# Designing a nanobody against a 3-hydroxyacyl-CoA dehydrogenase family protein

The starting design is a 119-residue nanobody (VHH). It is modelled against a sequence, possibly a single domain, from a 3-hydroxyacyl-CoA dehydrogenase family protein of Halostagnicola sp. A-GB9-2.

Target: MQITVLGAGSMGHGIAQVSAMAGHDVVLRDINSEFVEDGLEGIRDNLQGGVDRDKVTETEMADTLARIEGTTDLEAAVEDADLVVEAVPEDMDLKQEVFADVEAAAGEETVIASNTSSL

Starting design: QVQLVESGGGLVQPGGSLRLSCAASGFTLSDYGLYWVRQAPGKGPEWLSHMFAAGNTKKYTDSVKGRFTISRDNAKNTLYLQMNSLKPDDTAVYYCVAKDTYKAGVFYWGQGTQVTVSS

Here is the predicted structure of the unmutated complex.
């Protein structure tokens, strides 16, 4: 299954990490390449910490990282996704804009989820 | 020195088949996101297929879906594109591309191999 996570902040890269550890292919997207790189580094640091504490093997870390790719391109990130998880900051105007862009780019069978507890 | 070298292009009749190869040196292909990209005369690049570093997902653009197959042989450090049912519209230079999994927006390109489909 391919899971796309929109937003590379602490929530987003955490979702990406656990999804990839579960064996899914993951695309982590944000609007800025520096945000994406910071998110990918955060995942790497978390996994390395697990390796240092004997909670994760080096092979598991390498396999997990091999399932994750970063991008800034929204259309490319969502057009073949099975699930899109929206993890942008709690700003309803921003969330609505992101949701509209995702619906325009995603396939008809793509499931779109938000991390907000209220709608 | 990181290098990607494509081979296997040539002249082929409509309906024919070709297998392109992309040999990598200076890096391990299974650590990278991998793509085949083609550029027809007078057109922009078309990103045909994508394989995650883990090798689990193979995406295809609609124009080649069902006819082209991306694959990788890790022991030979080589990426392949099997092209069946070739059409004149498939005439292009075909490029192998590797995406850095750590630095967003960093891609390594081969020099390309020409495929010409004509009777």
């Amino acid at each position: 299954m391919q899971i796309t996570v929109l937003g590379a902040g602490s929530m987003g890269h955490g979702i990406a990490q656990v999804s990839a550890m579960a064996g899914h292919d993951v695309v982590l997207r944000d609007i800025n390449s520096e945000f994406v790189e910071d998110g990918l580094e955060g995942i790497r640091d978390n996994l390395q910490g697990g390796v240092d504490r004997d909670k994760v093997t080096e092979t598991e870390m390498a396999d997990t990282l091999a399932r994750i790719e970063g991008t800034t391109d929204l259309e490319a990130a969502v057009e073949d996704a099975d699930l899109v998880v929206e993890a942008v900051p709690e700003d309803m105007d921003l969330k609505q804009e992101v949701f509209a862009d995702v619906e325009a780019a995603a396939g008809e069978e793509t499931v779109i989820a938000s991390n907000t507890s209220s709608l | 020195q990181v290098q990607l070298v494509e081979s296997g292009g040539g002249l082929v009749q409509p309906g024919g088949s070709l297998r392109l190869s992309c040999a990598a040196s200076g890096f391990t292909l299974s650590d990278y996101g991998l793509y085949w990209v083609r550029q027809a005369p007078g057109k922009g690049p078309e990103w045909l297929s994508h394989m995650f570093a883990a090798g689990n997902t193979k995406k295809y653009t609609d124009s080649v879906k069902g006819r082209f197959t991306i694959s990788r042989d890790n022991a030979k450090n080589t990426l392949y594109l099997q092209m069946n049912s070739l059409k004149p519209d498939d005439t292009a230079v075909y490029y192998c591309v590797a995406k850095d999994t750590y630095k967003a927006g960093v891609f390594y390109w081969g020099q390309g191999t020409q495929v010409t489909v004509s009777s």

Residues are numbered sequentially along each chain, without an antibody numbering scheme. All structures and outcomes here are computed predictions, and no binding has been measured.

The nanobody's CDR2 lies across the target's strands and an adjoining helix. H50 hydrogen-bonds to target E69, T57 to D25 and K59 to Q2, while F52 rests on Q2, D25, V27 and E69. A53 and A54 meet the helix at target A66. In CDR3, K99 bonds to the backbone of target G70, and Y102 and A104 lie along the target helix running from S33 to R44.

Each mutant is made from, and compared with, the best design so far, called the template.

## 1. K103->R

With K103->R in CDR3, no change in binding is expected. The lysine only grazes target E37, and arginine lies more fully against it. Both carry a positive charge suited to this acidic neighbor, which may be why the exchange matters so little. The template stays.

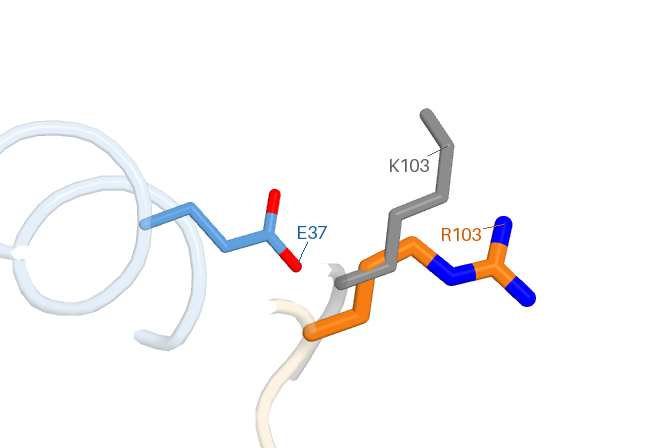
K103->R beside target E37, with the old side chain in gray, the new one in orange and target residues in blue. In every panel, a dashed line is a polar contact in that particular model; the text counts only contacts that most of the models share.

## 2. A53->F/K103->R

The A53->F/K103->R mutant is expected to be a weaker binder. In the template, A53 of CDR2 sits against target A66, but the mutant cannot be placed reliably. Since K103->R alone is neutral, suspicion falls on the phenylalanine, whose ring may be too bulky so close to the helix. The pair is discarded.

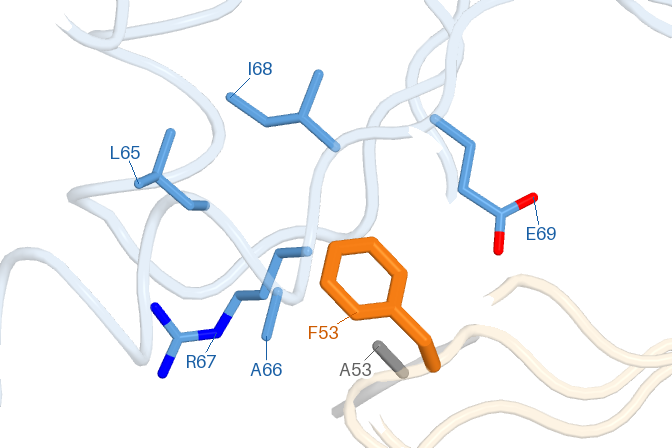
A53->F with target residues L65 to E69.

## 3. N56->K/Y102->D

Combining N56->K in CDR2 with Y102->D in CDR3 is expected to weaken binding. N56 only brushes target D25 and R67, whereas Y102 lies against R44. Aspartate could in principle pair with that arginine, but it gives up the ring's broad packing surface. The mutant's position is uncertain and the two effects cannot be separated. Neither mutation is kept.

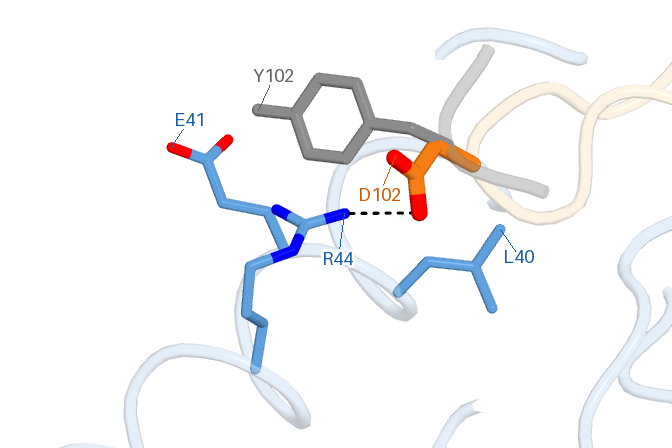
Y102->D with target L40, E41 and R44.

## 4. G33->I/M51->H/T57->V

A weaker binder is expected from G33->I/M51->H/T57->V. G33 in CDR1 and M51 in CDR2 make only glancing contact with target E69, while T57 hydrogen-bonds to D25. Valine has threonine's shape without its hydroxyl, so it cannot make that side-chain bond. With no dependable model of the complex, any of the mutations could be responsible, and all are dropped.

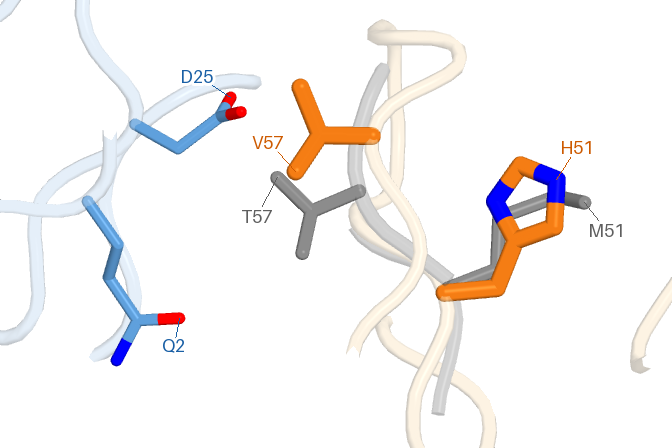
T57->V and M51->H with target Q2 and D25.

## 5. A104->I

A104->I, in CDR3, is expected to make a stronger binder. Alanine touches target S33 and V36 and forms a backbone hydrogen bond to E37. Isoleucine preserves these contacts and also packs against E37, G70 and T71, apparently filling nonpolar space between helix and strand.

Elsewhere, binder A53 gains a backbone bond with target A66, and K99 gains a salt bridge with E69. This mutant becomes the template.

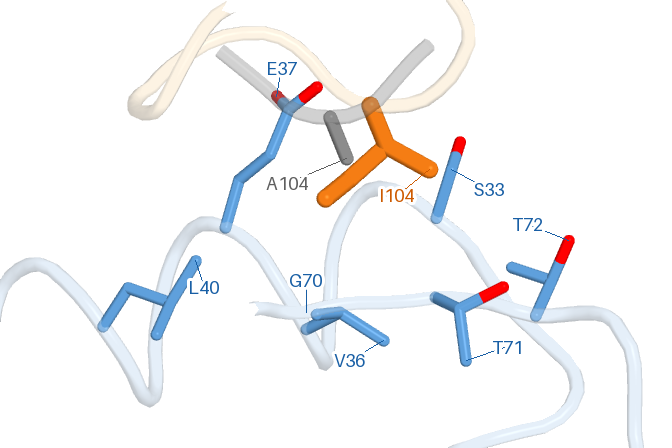
A104->I among target S33, V36, E37, L40, G70 and T71.

## 6. G33->N/Y102->W

The G33->N/Y102->W mutant is expected to be a much weaker binder. Both mutations add bulk, one in CDR1 beside target E69 and the other in CDR3 against target R44. Crowding at either site is plausible, but the prediction settles on no clear arrangement that would show it. The template is unchanged.

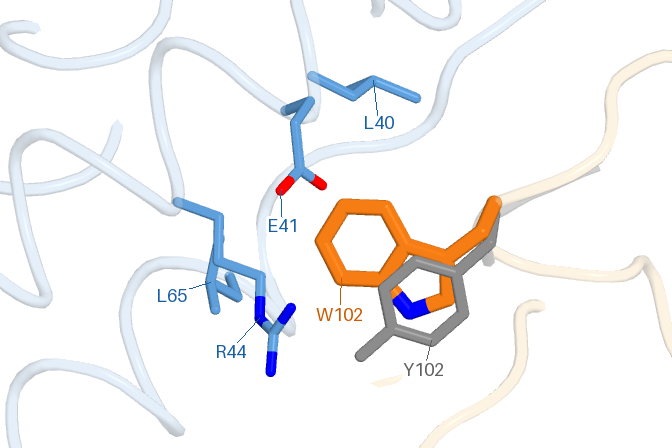
Y102->W with target L40, E41, R44 and L65.

## 7. A54->V/K58->I/I104->A

For A54->V/K58->I/I104->A, the expectation is a much weaker binder, and the complex is poorly defined. Restoring alanine at 104 removes the side chain that reaches target G70 and T71. In CDR2, valine puts a branched group where A54 bonds to the backbone of target A66, while K58 has no lasting contact to lose. The reversion probably costs something, though the others may too. None is retained.

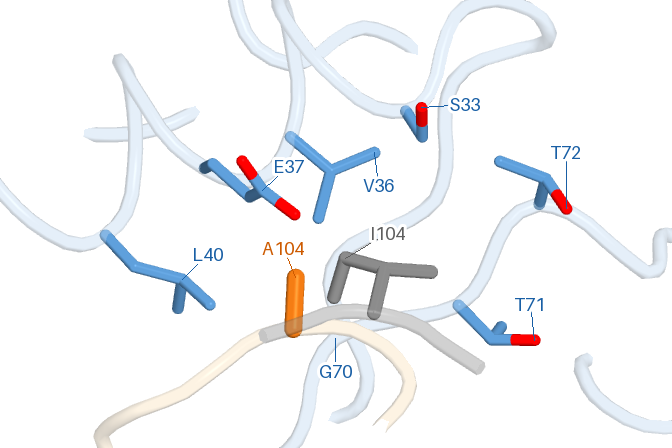
I104->A laid onto the template's pose, with target S33, V36, E37, G70 and T71.

## 8. G33->R

On its own, G33->R in CDR1 is expected to give a much weaker binder. The glycine just reaches target E69, so a salt bridge from arginine might seem likely, yet no trustworthy complex emerges. The position may lack room for a side chain, or the loop may need glycine's flexibility. Either would fit the earlier mutants carrying isoleucine or asparagine here. G33 stays.

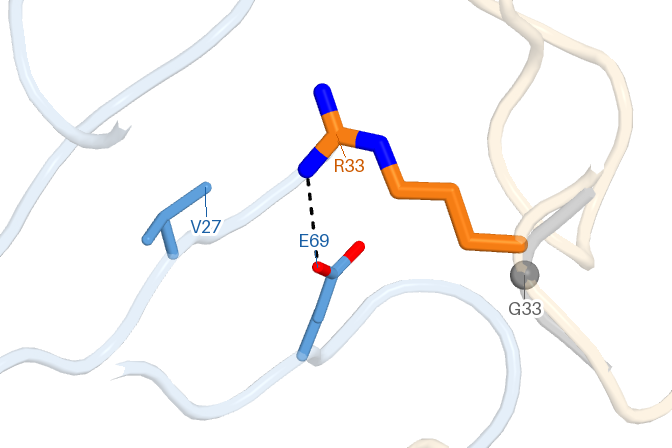
G33->R near target V27 and E69.

## 9. A54->S/N56->H/K103->R

A54->S/N56->H/K103->R is expected to be a much stronger binder. In CDR2, serine keeps alanine's backbone bond to target A66 and its packing on A66 and R67, and adds a hydrogen bond to D25. A small hydroxyl suits a close approach to a carboxylate. H56 and R103 only skim target D25 and E37, respectively.

The rest of the interface adjusts: binder K59 gains a bond to target Q2, and Y102 reaches L40. The F52 contact with Q2, the A53 backbone bond and the K99 salt bridge are lost. Serine offers the most visible explanation for the gain, but it is not tested alone. All three mutations enter the template.

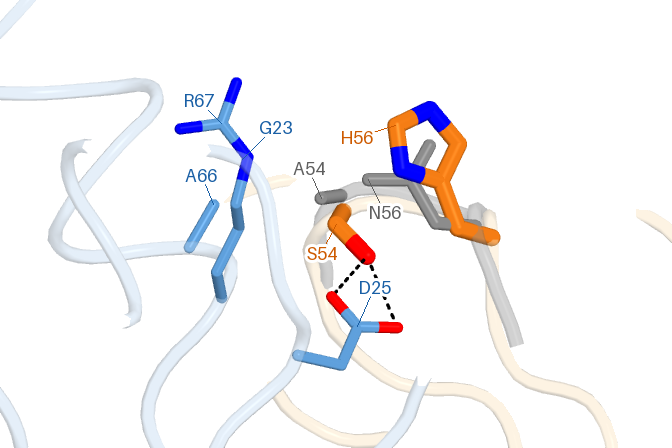
A54->S and N56->H with target G23, D25, A66 and R67.

## 10. G33->S/F52->I

Pairing G33->S in CDR1 with F52->I in CDR2 is expected to weaken binding greatly. The template's F52 spreads over target D25, V27, R67 and E69, a surface that branched isoleucine may cover poorly. Serine also adds a side chain at the sensitive position 33. The mutant has no reliable placement to tell these causes apart, and it is set aside.

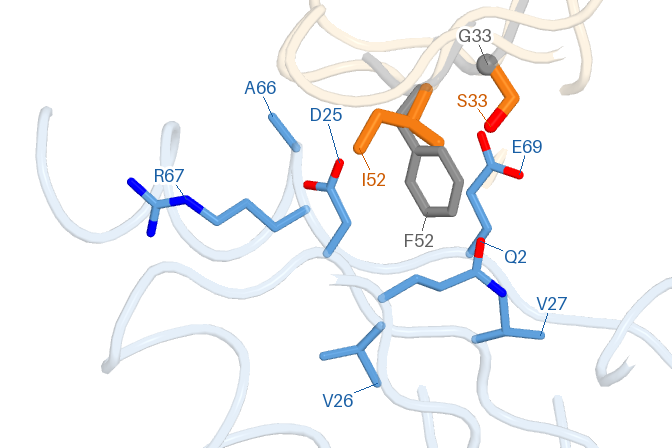
F52->I and G33->S laid onto the template's pose, with target D25, V27, R67 and E69.

## 11. Y35->F/F52->M/T57->A

The mutant Y35->F/F52->M/T57->A is expected to be a far weaker binder. Y35, in CDR1, is at the edge of contact with target E69 and loses its hydroxyl. In CDR2, a flexible methionine replaces the flat ring at 52, and alanine removes the hydroxyl with which T57 bonds to target D25. How this mutant would sit is unresolved, so the cost cannot be apportioned. The template stands.

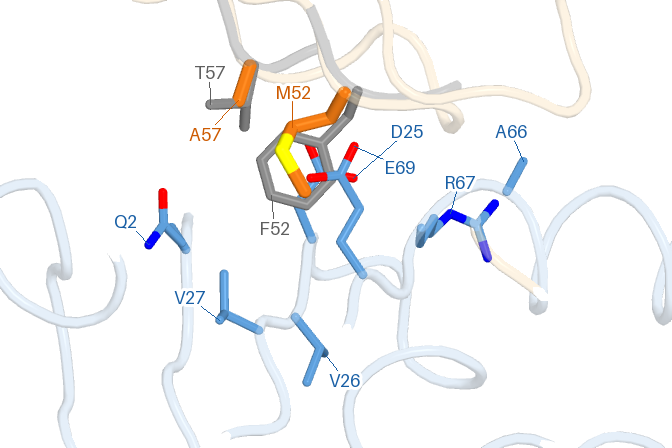
F52->M and T57->A laid onto the template's pose, with target D25, V27, R67 and E69.

## 12. S30->M/A53->K

A much weaker binder is expected with S30->M/A53->K. In CDR1, methionine loses serine's faint contact with target A66. In CDR2, K53 still packs on A66 and adds hydrogen bonds to the backbone of target L65 and I68, plus a bond from its own backbone to E69. Binder F52 regains target Q2, while S54 loses R67.

These contacts do not readily explain the loss. As with phenylalanine, a large residue at 53 may fit badly, although M30 could contribute. Both mutations are dropped.

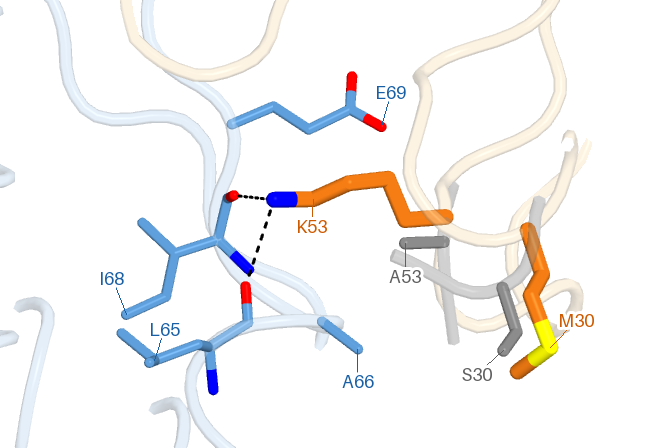
A53->K and S30->M with target L65, A66, I68 and E69.

## 13. F52->Y

F52->Y, in CDR2, is expected to produce a much weaker binder. Tyrosine adds only a hydroxyl to the ring lying over target D25, V27, R67 and E69, yet the complex can no longer be modelled with confidence. The hydroxyl may clash or be buried without a partner. Together with the isoleucine and methionine mutants, this suggests a site closely fitted to phenylalanine, which remains.

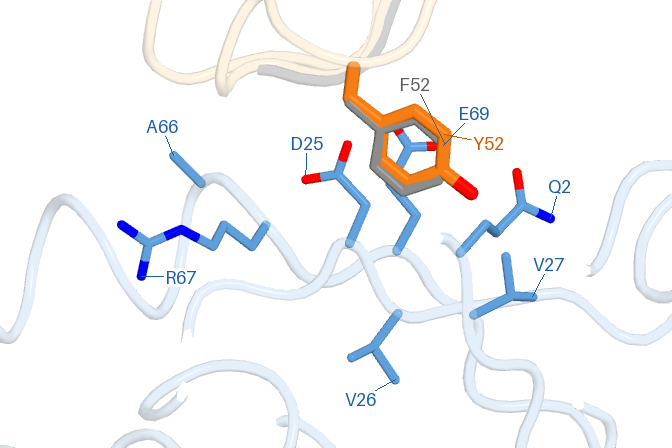
F52->Y with target Q2, D25, V27, R67 and E69.

## 14. K99->R/Y102->F

The CDR3 pair K99->R/Y102->F is expected to give a stronger binder. Arginine keeps lysine's hydrogen bond to the backbone of target G70, and also packs against E69 and forms a salt bridge with it. Its broad guanidinium group is well suited to serving both partners.

Phenylalanine keeps tyrosine's contacts with target L40 and R44 and exchanges E41 for L65, a more hydrophobic setting that suits a plain ring. Either mutation may supply the gain, and both join the template.

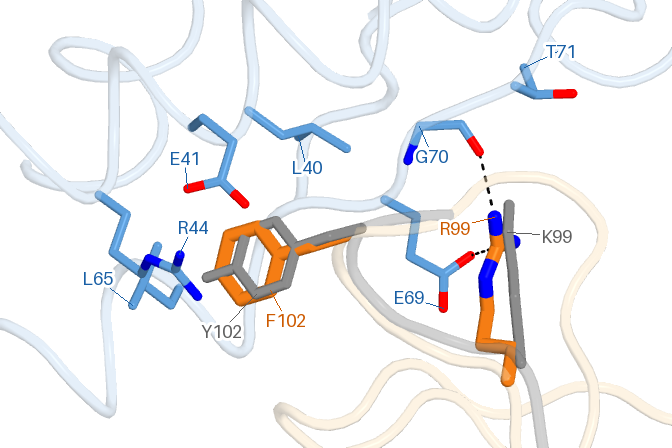
Y102->F and K99->R with target L40, R44, L65, E69 and G70.

## 15. T57->P

With T57->P in CDR2, a much weaker binder is expected. Threonine packs on target D25 and bonds to it through both side chain and backbone. Proline has neither a hydroxyl nor a backbone NH, and it makes no steady contact with the target.

Binder K59 also loses target Q2 and D80, pairing with E79 instead, while S54 gains packing on A66. The lost bonds to D25 are a likely cause, consistent with the valine and alanine mutants. T57 is retained.

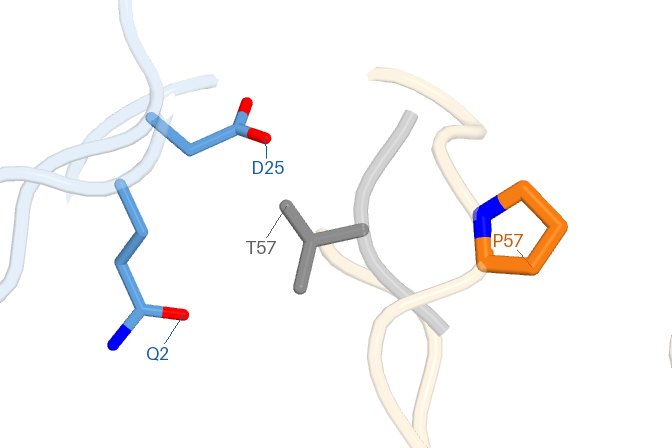
T57->P beside target Q2 and D25.

## 16. K59->T

K59->T, in CDR2, is expected to leave binding about the same. Threonine still touches target D80, but gives up lysine's salt bridge to it and the hydrogen bond to Q2. Binder H50 gains packing on target E69, and F52 on Q2 and V26. These gains may offset the losses, or the lysine's bonds may contribute little. The template keeps K59.

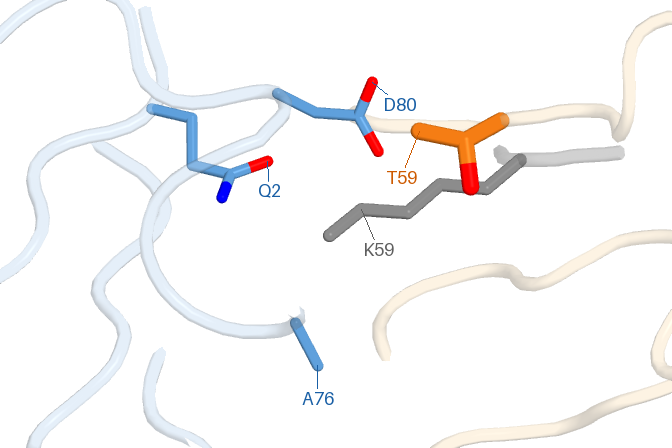
K59->T with target Q2, A76 and D80.

## The final design

The best design comes from mutant 14 and carries A54->S/N56->H/K99->R/Y102->F/K103->R/A104->I. It is expected to be a much stronger binder than the starting design, and its interface is predicted with confidence.

Final design: QVQLVESGGGLVQPGGSLRLSCAASGFTLSDYGLYWVRQAPGKGPEWLSHMFASGHTKKYTDSVKGRFTISRDNAKNTLYLQMNSLKPDDTAVYYCVARDTFRIGVFYWGQGTQVTVSS

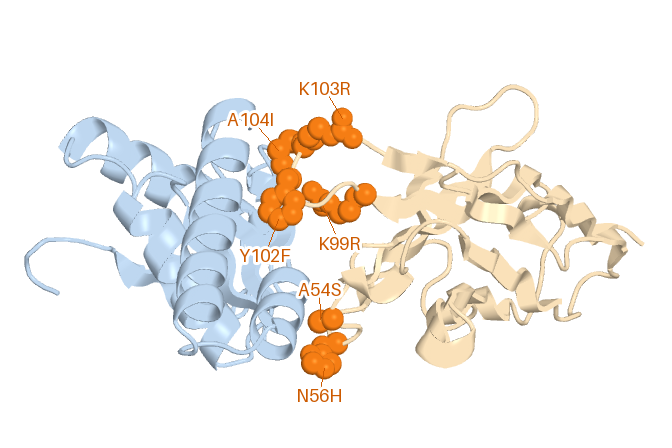
The whole final complex, with the target in pale blue, the binder in pale orange and side chains that differ from the start as orange spheres.

## What the target wants

In CDR2, the predictions favor small hydroxyl residues, S54 and T57, around target D25, with phenylalanine at 52 lying across the neighboring strands. Binder H50 bonds to target E69 and is never varied.

In CDR3, they favor isoleucine at 104 between the target's helix and strand. They also favor, as a pair, arginine at 99 for target E69 and G70 and phenylalanine at 102 against L40, R44 and L65. There is more latitude at 103, where lysine and arginine perform alike, and at 59, where threonine can stand in for lysine.

The predictions argue against replacing binder G33, F52 or T57 and, less directly, against enlarging A53. Extra hydrogen bonds or an opposite charge nearby do not ensure a gain; the favored side chains appear to fit the available space while preserving the main contacts around them.